# Designing a nanobody against a DUF1876 domain

The surface this nanobody covers is mostly β-strand, with loops at its edges, and mixes hydrophobic and aromatic side chains with acidic ones. It belongs to a DUF1876 domain-containing protein from Micromonosporaceae.

Target sequence: MTAMKRWNVEILIGEVDNRTYAEAQLYDEIRDDLVGTGQARLRPDEPDIPEIGDEIAVSRALSELGHRLLVAAAGDLEEATHHHVSLER

Starting nanobody: QVQLVESGGGSVQAGGSLRLSCAASGYTLSNGVVGWFRQAPGKEREGVAALFTRRGRAYYADSVKGRFTVSLDNAKNTVYLQMNSLKPEDTALYYCAARPSLRSSRQGGSLGMYWGQGTQVTVSA

All structures and outcomes here are computed predictions, and none comes from an experiment. Numbering runs sequentially along each chain and follows no antibody scheme. Each candidate is made from, and compared with, the best design so far, called the template. Edits are always in the binder, and target residues are marked as such.

## CDR2 and the strand surface

Q: What follows from F to Y at position 52 and R to H at position 54? In CDR2, F52 rests against target L12, I13, Y21 and E23, while R54 lies on target Q25 and Y27 and forms a salt bridge with target D33.

A: Predicted binding is reduced, and the candidate has no reliable placement. The added hydroxyl may fit poorly, or the mostly neutral histidine may lose the salt bridge.

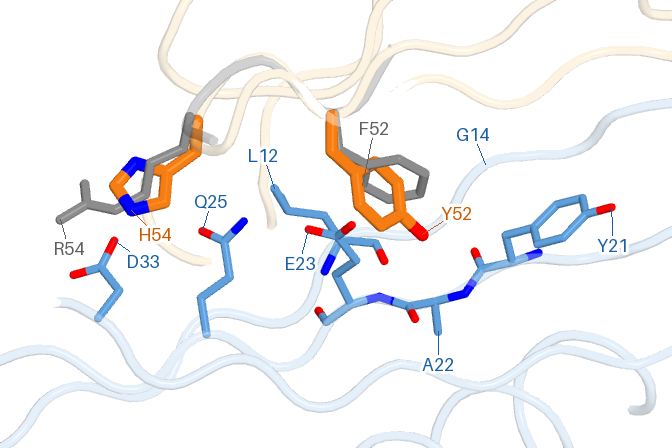
F to Y at position 52 and R to H at position 54 near target L12, Y21, Q25 and D33, with old side chains gray, new ones orange and target residues blue. Each close-up shows one of several predicted models, with close polar atoms joined by dashes; a bond that most other predictions lack is treated as absent in the text.

Q: How about F to V at position 52, on that same patch, with R to Y at position 103, a CDR3 residue without a lasting contact?

A: The pair is expected to hurt. No clear binding mode emerges, perhaps because valine is too small to cover what the ring covers.

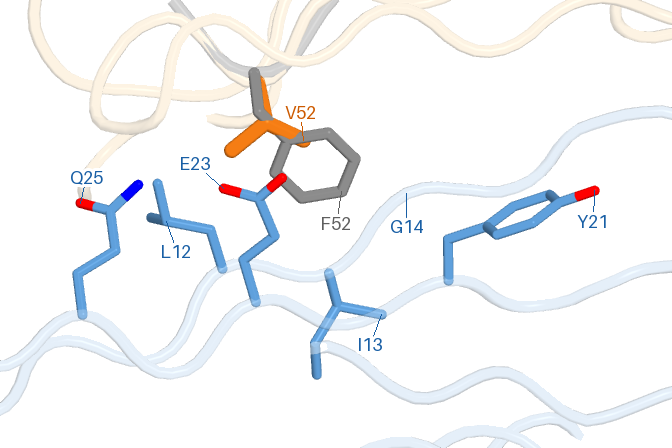
F to V at position 52, with target L12, I13, Y21 and E23.

Q: What if F to Y at position 52 comes with Y to H at position 59? Both original CDR2 rings touch target Y21.

A: The modelled interface deteriorates, leaving the placement uncertain. Both rings become more polar, which may weaken their packing on the target tyrosine.

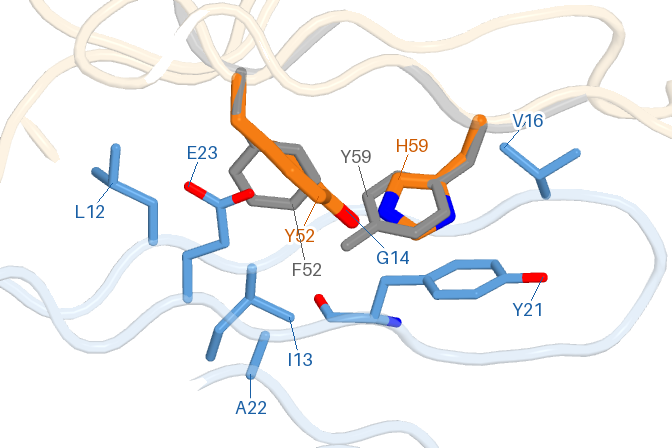
F to Y at position 52 and Y to H at position 59, with target L12, V16 and Y21.

Q: What comes of F to K at position 52 and R to H at position 57? Both old residues meet target E23, R57 through a salt bridge, and R57 also leans on target T37.

A: Predicted binding is reduced, with no dependable pose. Lysine could in principle pair with the glutamate, but it probably replaces a flat hydrophobic ring poorly.

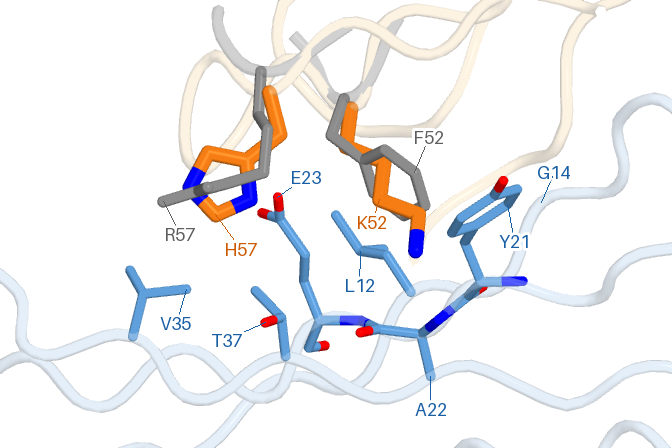
F to K at position 52 and R to H at position 57, with target Y21, E23 and T37.

## The loops around target L12 and Y21

Q: What is the effect of V to N at position 33 and R to K at position 57? V33, in CDR1, sits against target L12, and R57 pairs with target E23.

A: These edits are expected to hurt, and the complex is poorly defined. Asparagine puts a polar group beside a leucine, while lysine keeps arginine's charge but not its hydrogen-bonding geometry. Either could be responsible.

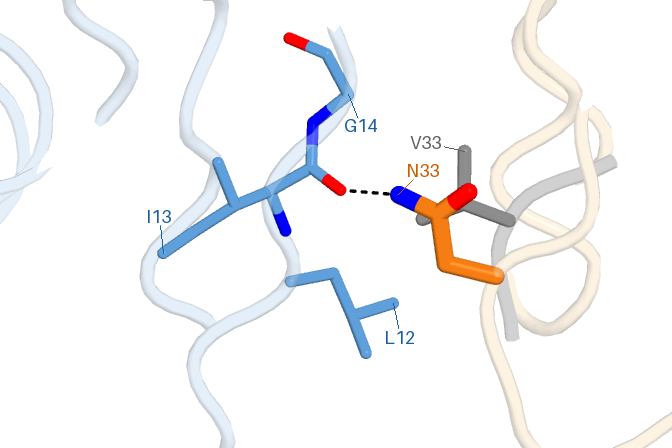
V to N at position 33, with target L12, I13 and G14.

Q: How does CDR3 respond to S to G at position 101 and R to S at position 103? S101 only grazes target E10 and L12, and R103 has no regular partner.

A: Predicted binding is essentially unchanged, so the template stays. G101 brushes target L12 and S103 finds no partner, suggesting that neither old side chain contributes much here.

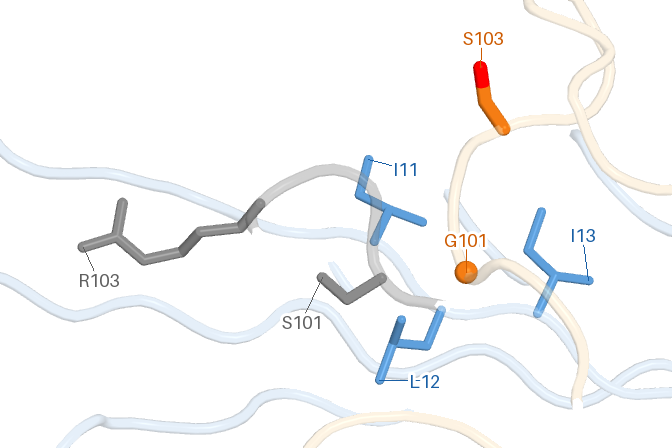
S to G at position 101 and R to S at position 103, with target I11, L12 and I13.

Q: What about F to W at position 52, over target L12 and Y21, with R to K at position 54, the partner of target D33?

A: The modelled interface deteriorates and has no settled arrangement. Aromatic character and charge are both kept, so shape may be the problem.

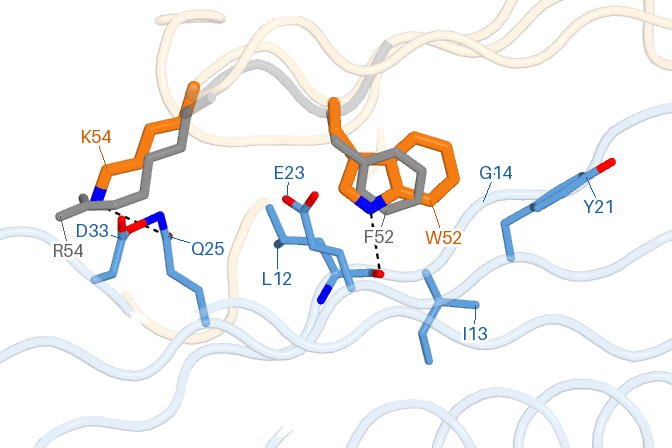
F to W at position 52 and R to K at position 54, with target L12, Y21, Q25 and D33.

Q: And F to W at position 52, on the same patch, with R to F at position 103, which has no stable contact?

A: Predicted binding is reduced, again without a trustworthy pose. Tryptophan is common to this candidate and the previous one and may be too bulky, though it is never tested alone.

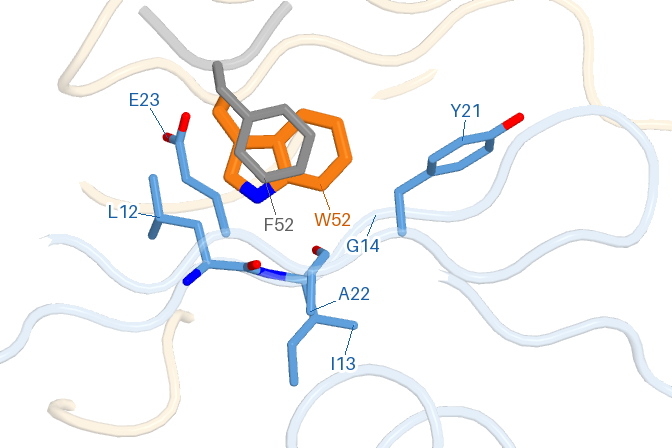
F to W at position 52, with target L12, I13, Y21 and E23.

Q: What happens with F to D at position 52, next to target L12 and E23, and R to L at position 103, which lacks a partner?

A: This combination is expected to hurt. The binder cannot be placed with confidence, plausibly because aspartate gives up hydrophobic contact and brings negative charge near target E23.

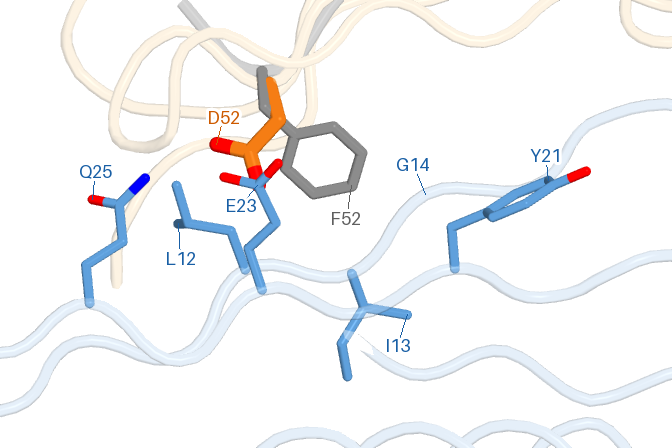
F to D at position 52, with target L12, Y21 and E23.

Q: What results from Y to T at position 59 and S to N at position 101? Y59 lies against target Y21, and S101 skims target E10 and L12.

A: Predicted binding is reduced, and the pose is unresolved. Threonine probably cannot replace the ring's contact with target Y21, although the asparagine may share the blame.

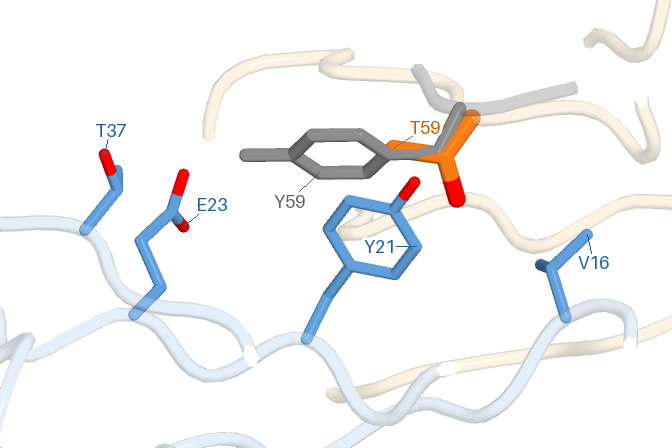
Y to T at position 59, with target V16, Y21, E23 and T37.

Q: What do F to P at position 52 and R to K at position 103 do? F52 covers target L12 and Y21, while R103 holds nothing steadily.

A: The modelled interface deteriorates, with no convincing placement. Proline removes the aromatic ring and may also distort the CDR2 backbone.

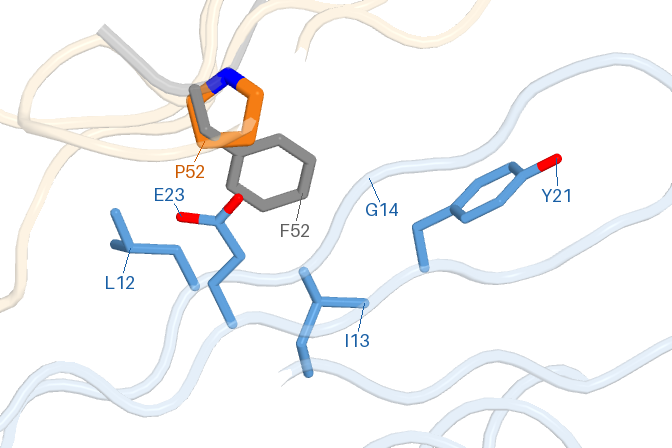
F to P at position 52, with target L12, I13, Y21 and E23.

## CDR1, CDR3 and the strand bearing target E10

Q: What about G to S at position 32, where CDR1 just reaches target L12, together with R to S at the unpartnered position 103?

A: Predicted binding is about the same, and the template is kept. S32 touches target L12 just as lightly and S103 stays free, so the interface seems to gain or lose little.

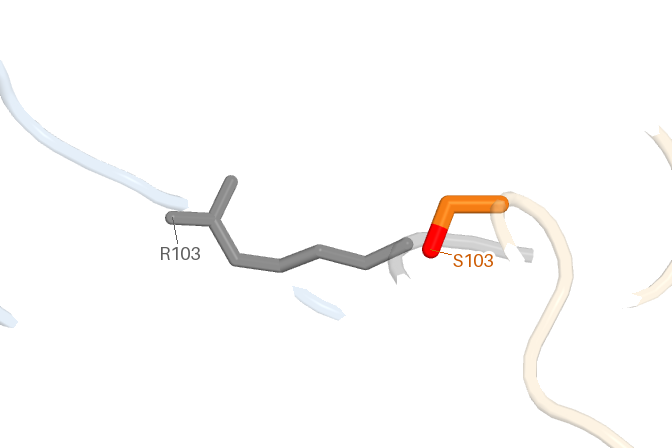
R to S at position 103, with no target residue close enough to be drawn.

Q: What follows from L to R at position 102 and M to I at position 113? Neither CDR3 residue has a consistent target contact.

A: Predicted binding is improved, and this candidate becomes the template. R102 makes a backbone hydrogen bond with target E10, while I113 stays clear of the target. Elsewhere, R54 gains contact with target V35 and a hydrogen bond to the backbone of target D32, and framework D62 forms a salt bridge with target R19. The N31 hydrogen bond to target E10 and the R57 salt bridge with target E23 disappear. Arginine plausibly suits this acidic spot, but its effect cannot be separated from the isoleucine's.

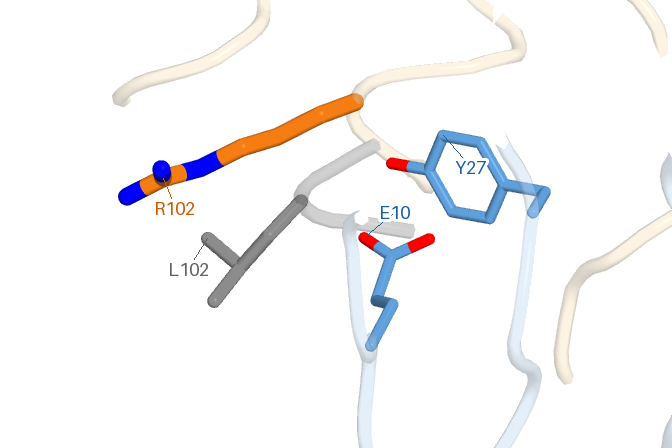
L to R at position 102, with target E10 and Y27.

## CDR2 from target Y21 to V35

Q: How does this template take F to L at position 52 and R to N at position 54? F52 still covers target L12, I13, Y21 and E23, and R54 now meets target Q25, D32 and V35.

A: Predicted binding is sharply reduced, and no firm pose remains. Leucine is hydrophobic but lacks the ring's flat face, and asparagine may be too short and polar to pack against target V35.

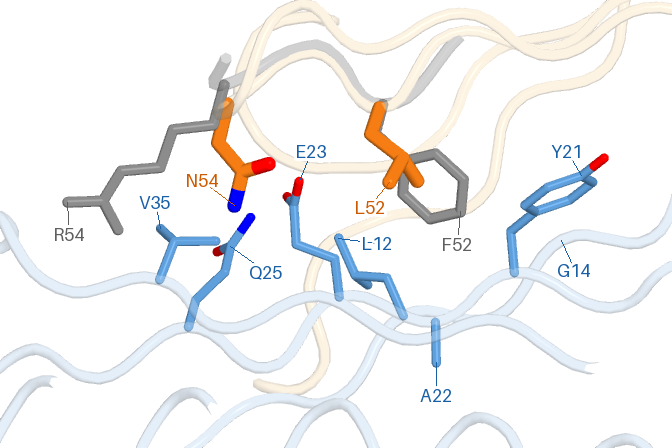
F to L at position 52 and R to N at position 54, with target L12, Y21, Q25 and V35.

Q: What about V to M at position 33 and F to D at position 52? V33 now only brushes target L12 and I13, both of which F52 also touches.

A: The modelled interface deteriorates greatly, leaving the placement unclear. A carboxylate near target E23 is again a likely cause, so little can be inferred about methionine.

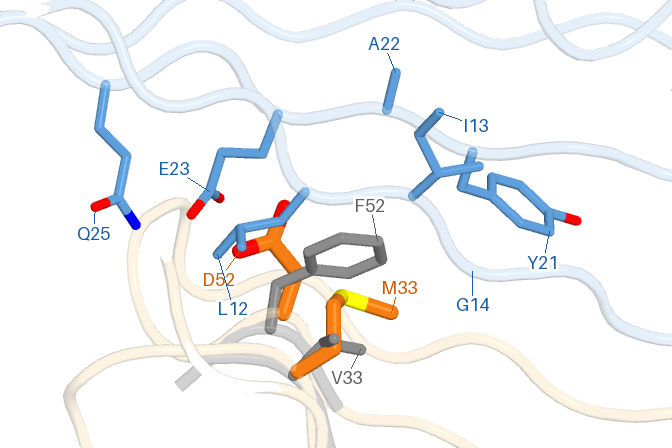
V to M at position 33 and F to D at position 52, with target L12, I13, Y21 and E23.

Q: What comes of R to P at position 55 and Y to N at position 59? In CDR2, R55 hydrogen-bonds to the backbone of target D33 and lies on target V35, while Y59 meets target Y21.

A: The pair is expected to hurt badly, and the binder has no well-defined position. Proline may strain the loop, and asparagine gives up the aromatic contact.

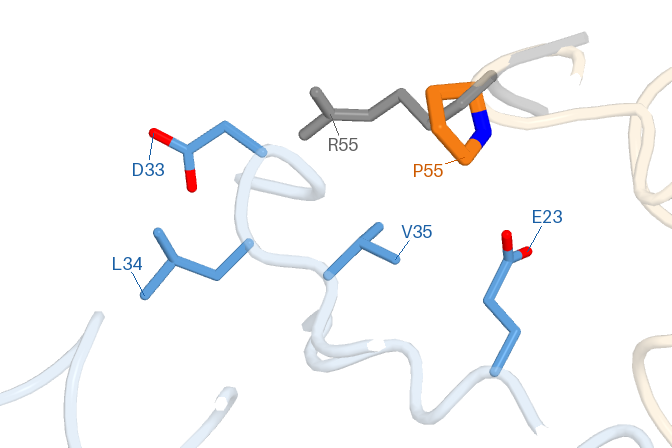
R to P at position 55, with target E23, D33 and V35.

Q: What happens with R to L at position 54 and R to S at position 55? Both arginines touch target V35, and they hydrogen-bond to the target backbone at D32 and D33 respectively.

A: The modelled interface improves, making this the new template. L54 nestles against target Q25, D33 and V35, S55 hydrogen-bonds to target E23, and R103 gains a salt bridge with target D33. Leucine likely suits the valine, and shorter side chains may let R103 reach the aspartate, though neither edit is tested alone.

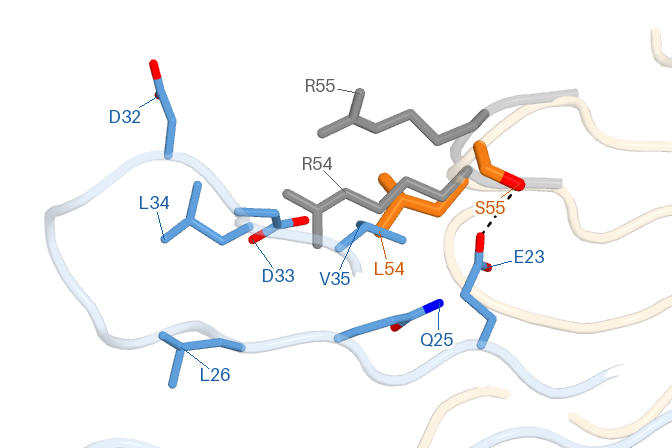
R to L at position 54 and R to S at position 55, with target E23, Q25, D33 and V35.

## The rim around target L12 and V16

Q: What is the effect of N to K at position 31 and V to L at position 33, both in CDR1? N31 lightly touches target L12, Q25 and D33, and V33 grazes target L12.

A: The edits are expected to help, and both pass into the template. K31 makes a backbone hydrogen bond with target Q25, L33 brushes target L12, I13 and G14, and F52 loses contact with target I13. The new bond or leucine's longer reach may account for the gain.

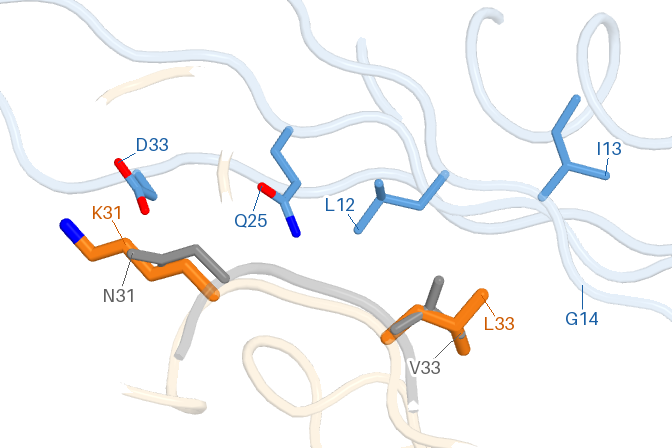
N to K at position 31 and V to L at position 33, with target L12, G14, Q25 and D33.

Q: What about A to L at position 50 and R to Y at position 99? A50, in CDR2, just reaches target V16, and R99, in CDR3, has no lasting contact.

A: Predicted binding is essentially unchanged, so neither edit is kept. L50 packs against target G14, E15 and V16, Y99 skims target L12, and L33 settles onto that leucine. The contacts do not explain why this extra packing brings no gain.

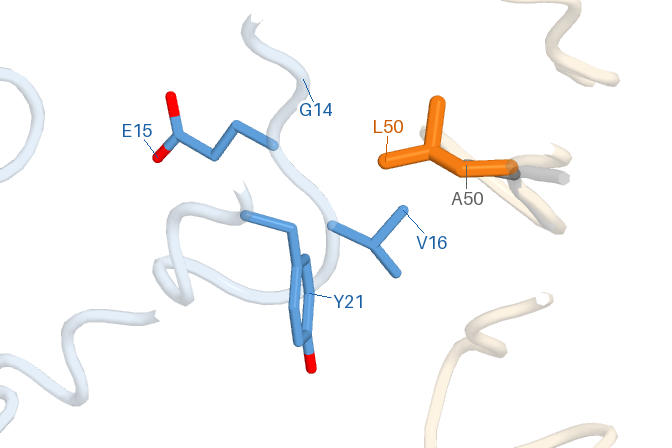
A to L at position 50, with target G14, E15 and V16.

## What the target wants

The best design carries K31, L33, L54, S55, R102 and I113. Its predicted binding is greatly improved over the start, with moderate confidence in the modelled interface.

Final nanobody: QVQLVESGGGSVQAGGSLRLSCAASGYTLSKGLVGWFRQAPGKEREGVAALFTLSGRAYYADSVKGRFTVSLDNAKNTVYLQMNSLKPEDTALYYCAARPSRRSSRQGGSLGIYWGQGTQVTVSA

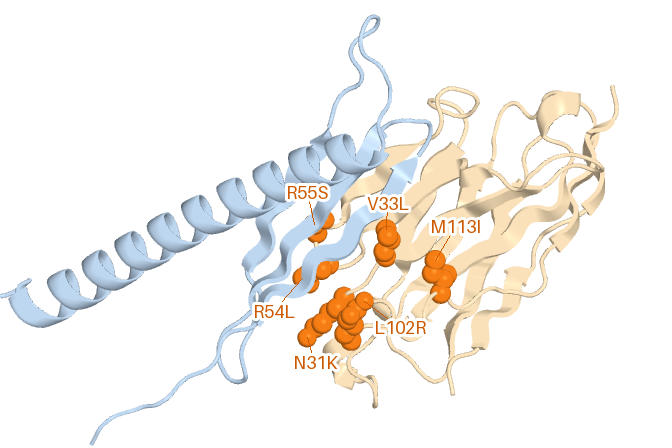
The whole final complex, with the target pale blue, the binder pale orange and side chains that differ from the start as orange spheres.

The predictions favor keeping two aromatic residues: F52 over target L12, Y21 and E23, and Y59 against target Y21. Every candidate replacing either has reduced predicted binding, although each also carries a second edit.

Beside these rings, they favor leucine at 54 against target V35, paired with a small hydrogen-bonding serine at 55 for target E23. Basic CDR3 side chains suit the acidic edge, with R102 at target E10 and R103 at target D33. R103 looks dispensable at first but ends up also meeting target Q25 and Y27. K31 adds its backbone bond with target Q25, alongside a hydrophobic L33. R57 hydrogen-bonds to target T37, and framework D62 pairs with target R19.

The predictions argue against changing the size or polarity of the rings at 52 and 59, and, less directly, against proline in CDR2 or asparagine at 33. Extra bulk at 50 and 99 brings no predicted benefit. Like charges remain close between binder R57 and target R68, binder D62 and target D17, and binder K65 and target R19, so adding more of the same charge there is probably best avoided.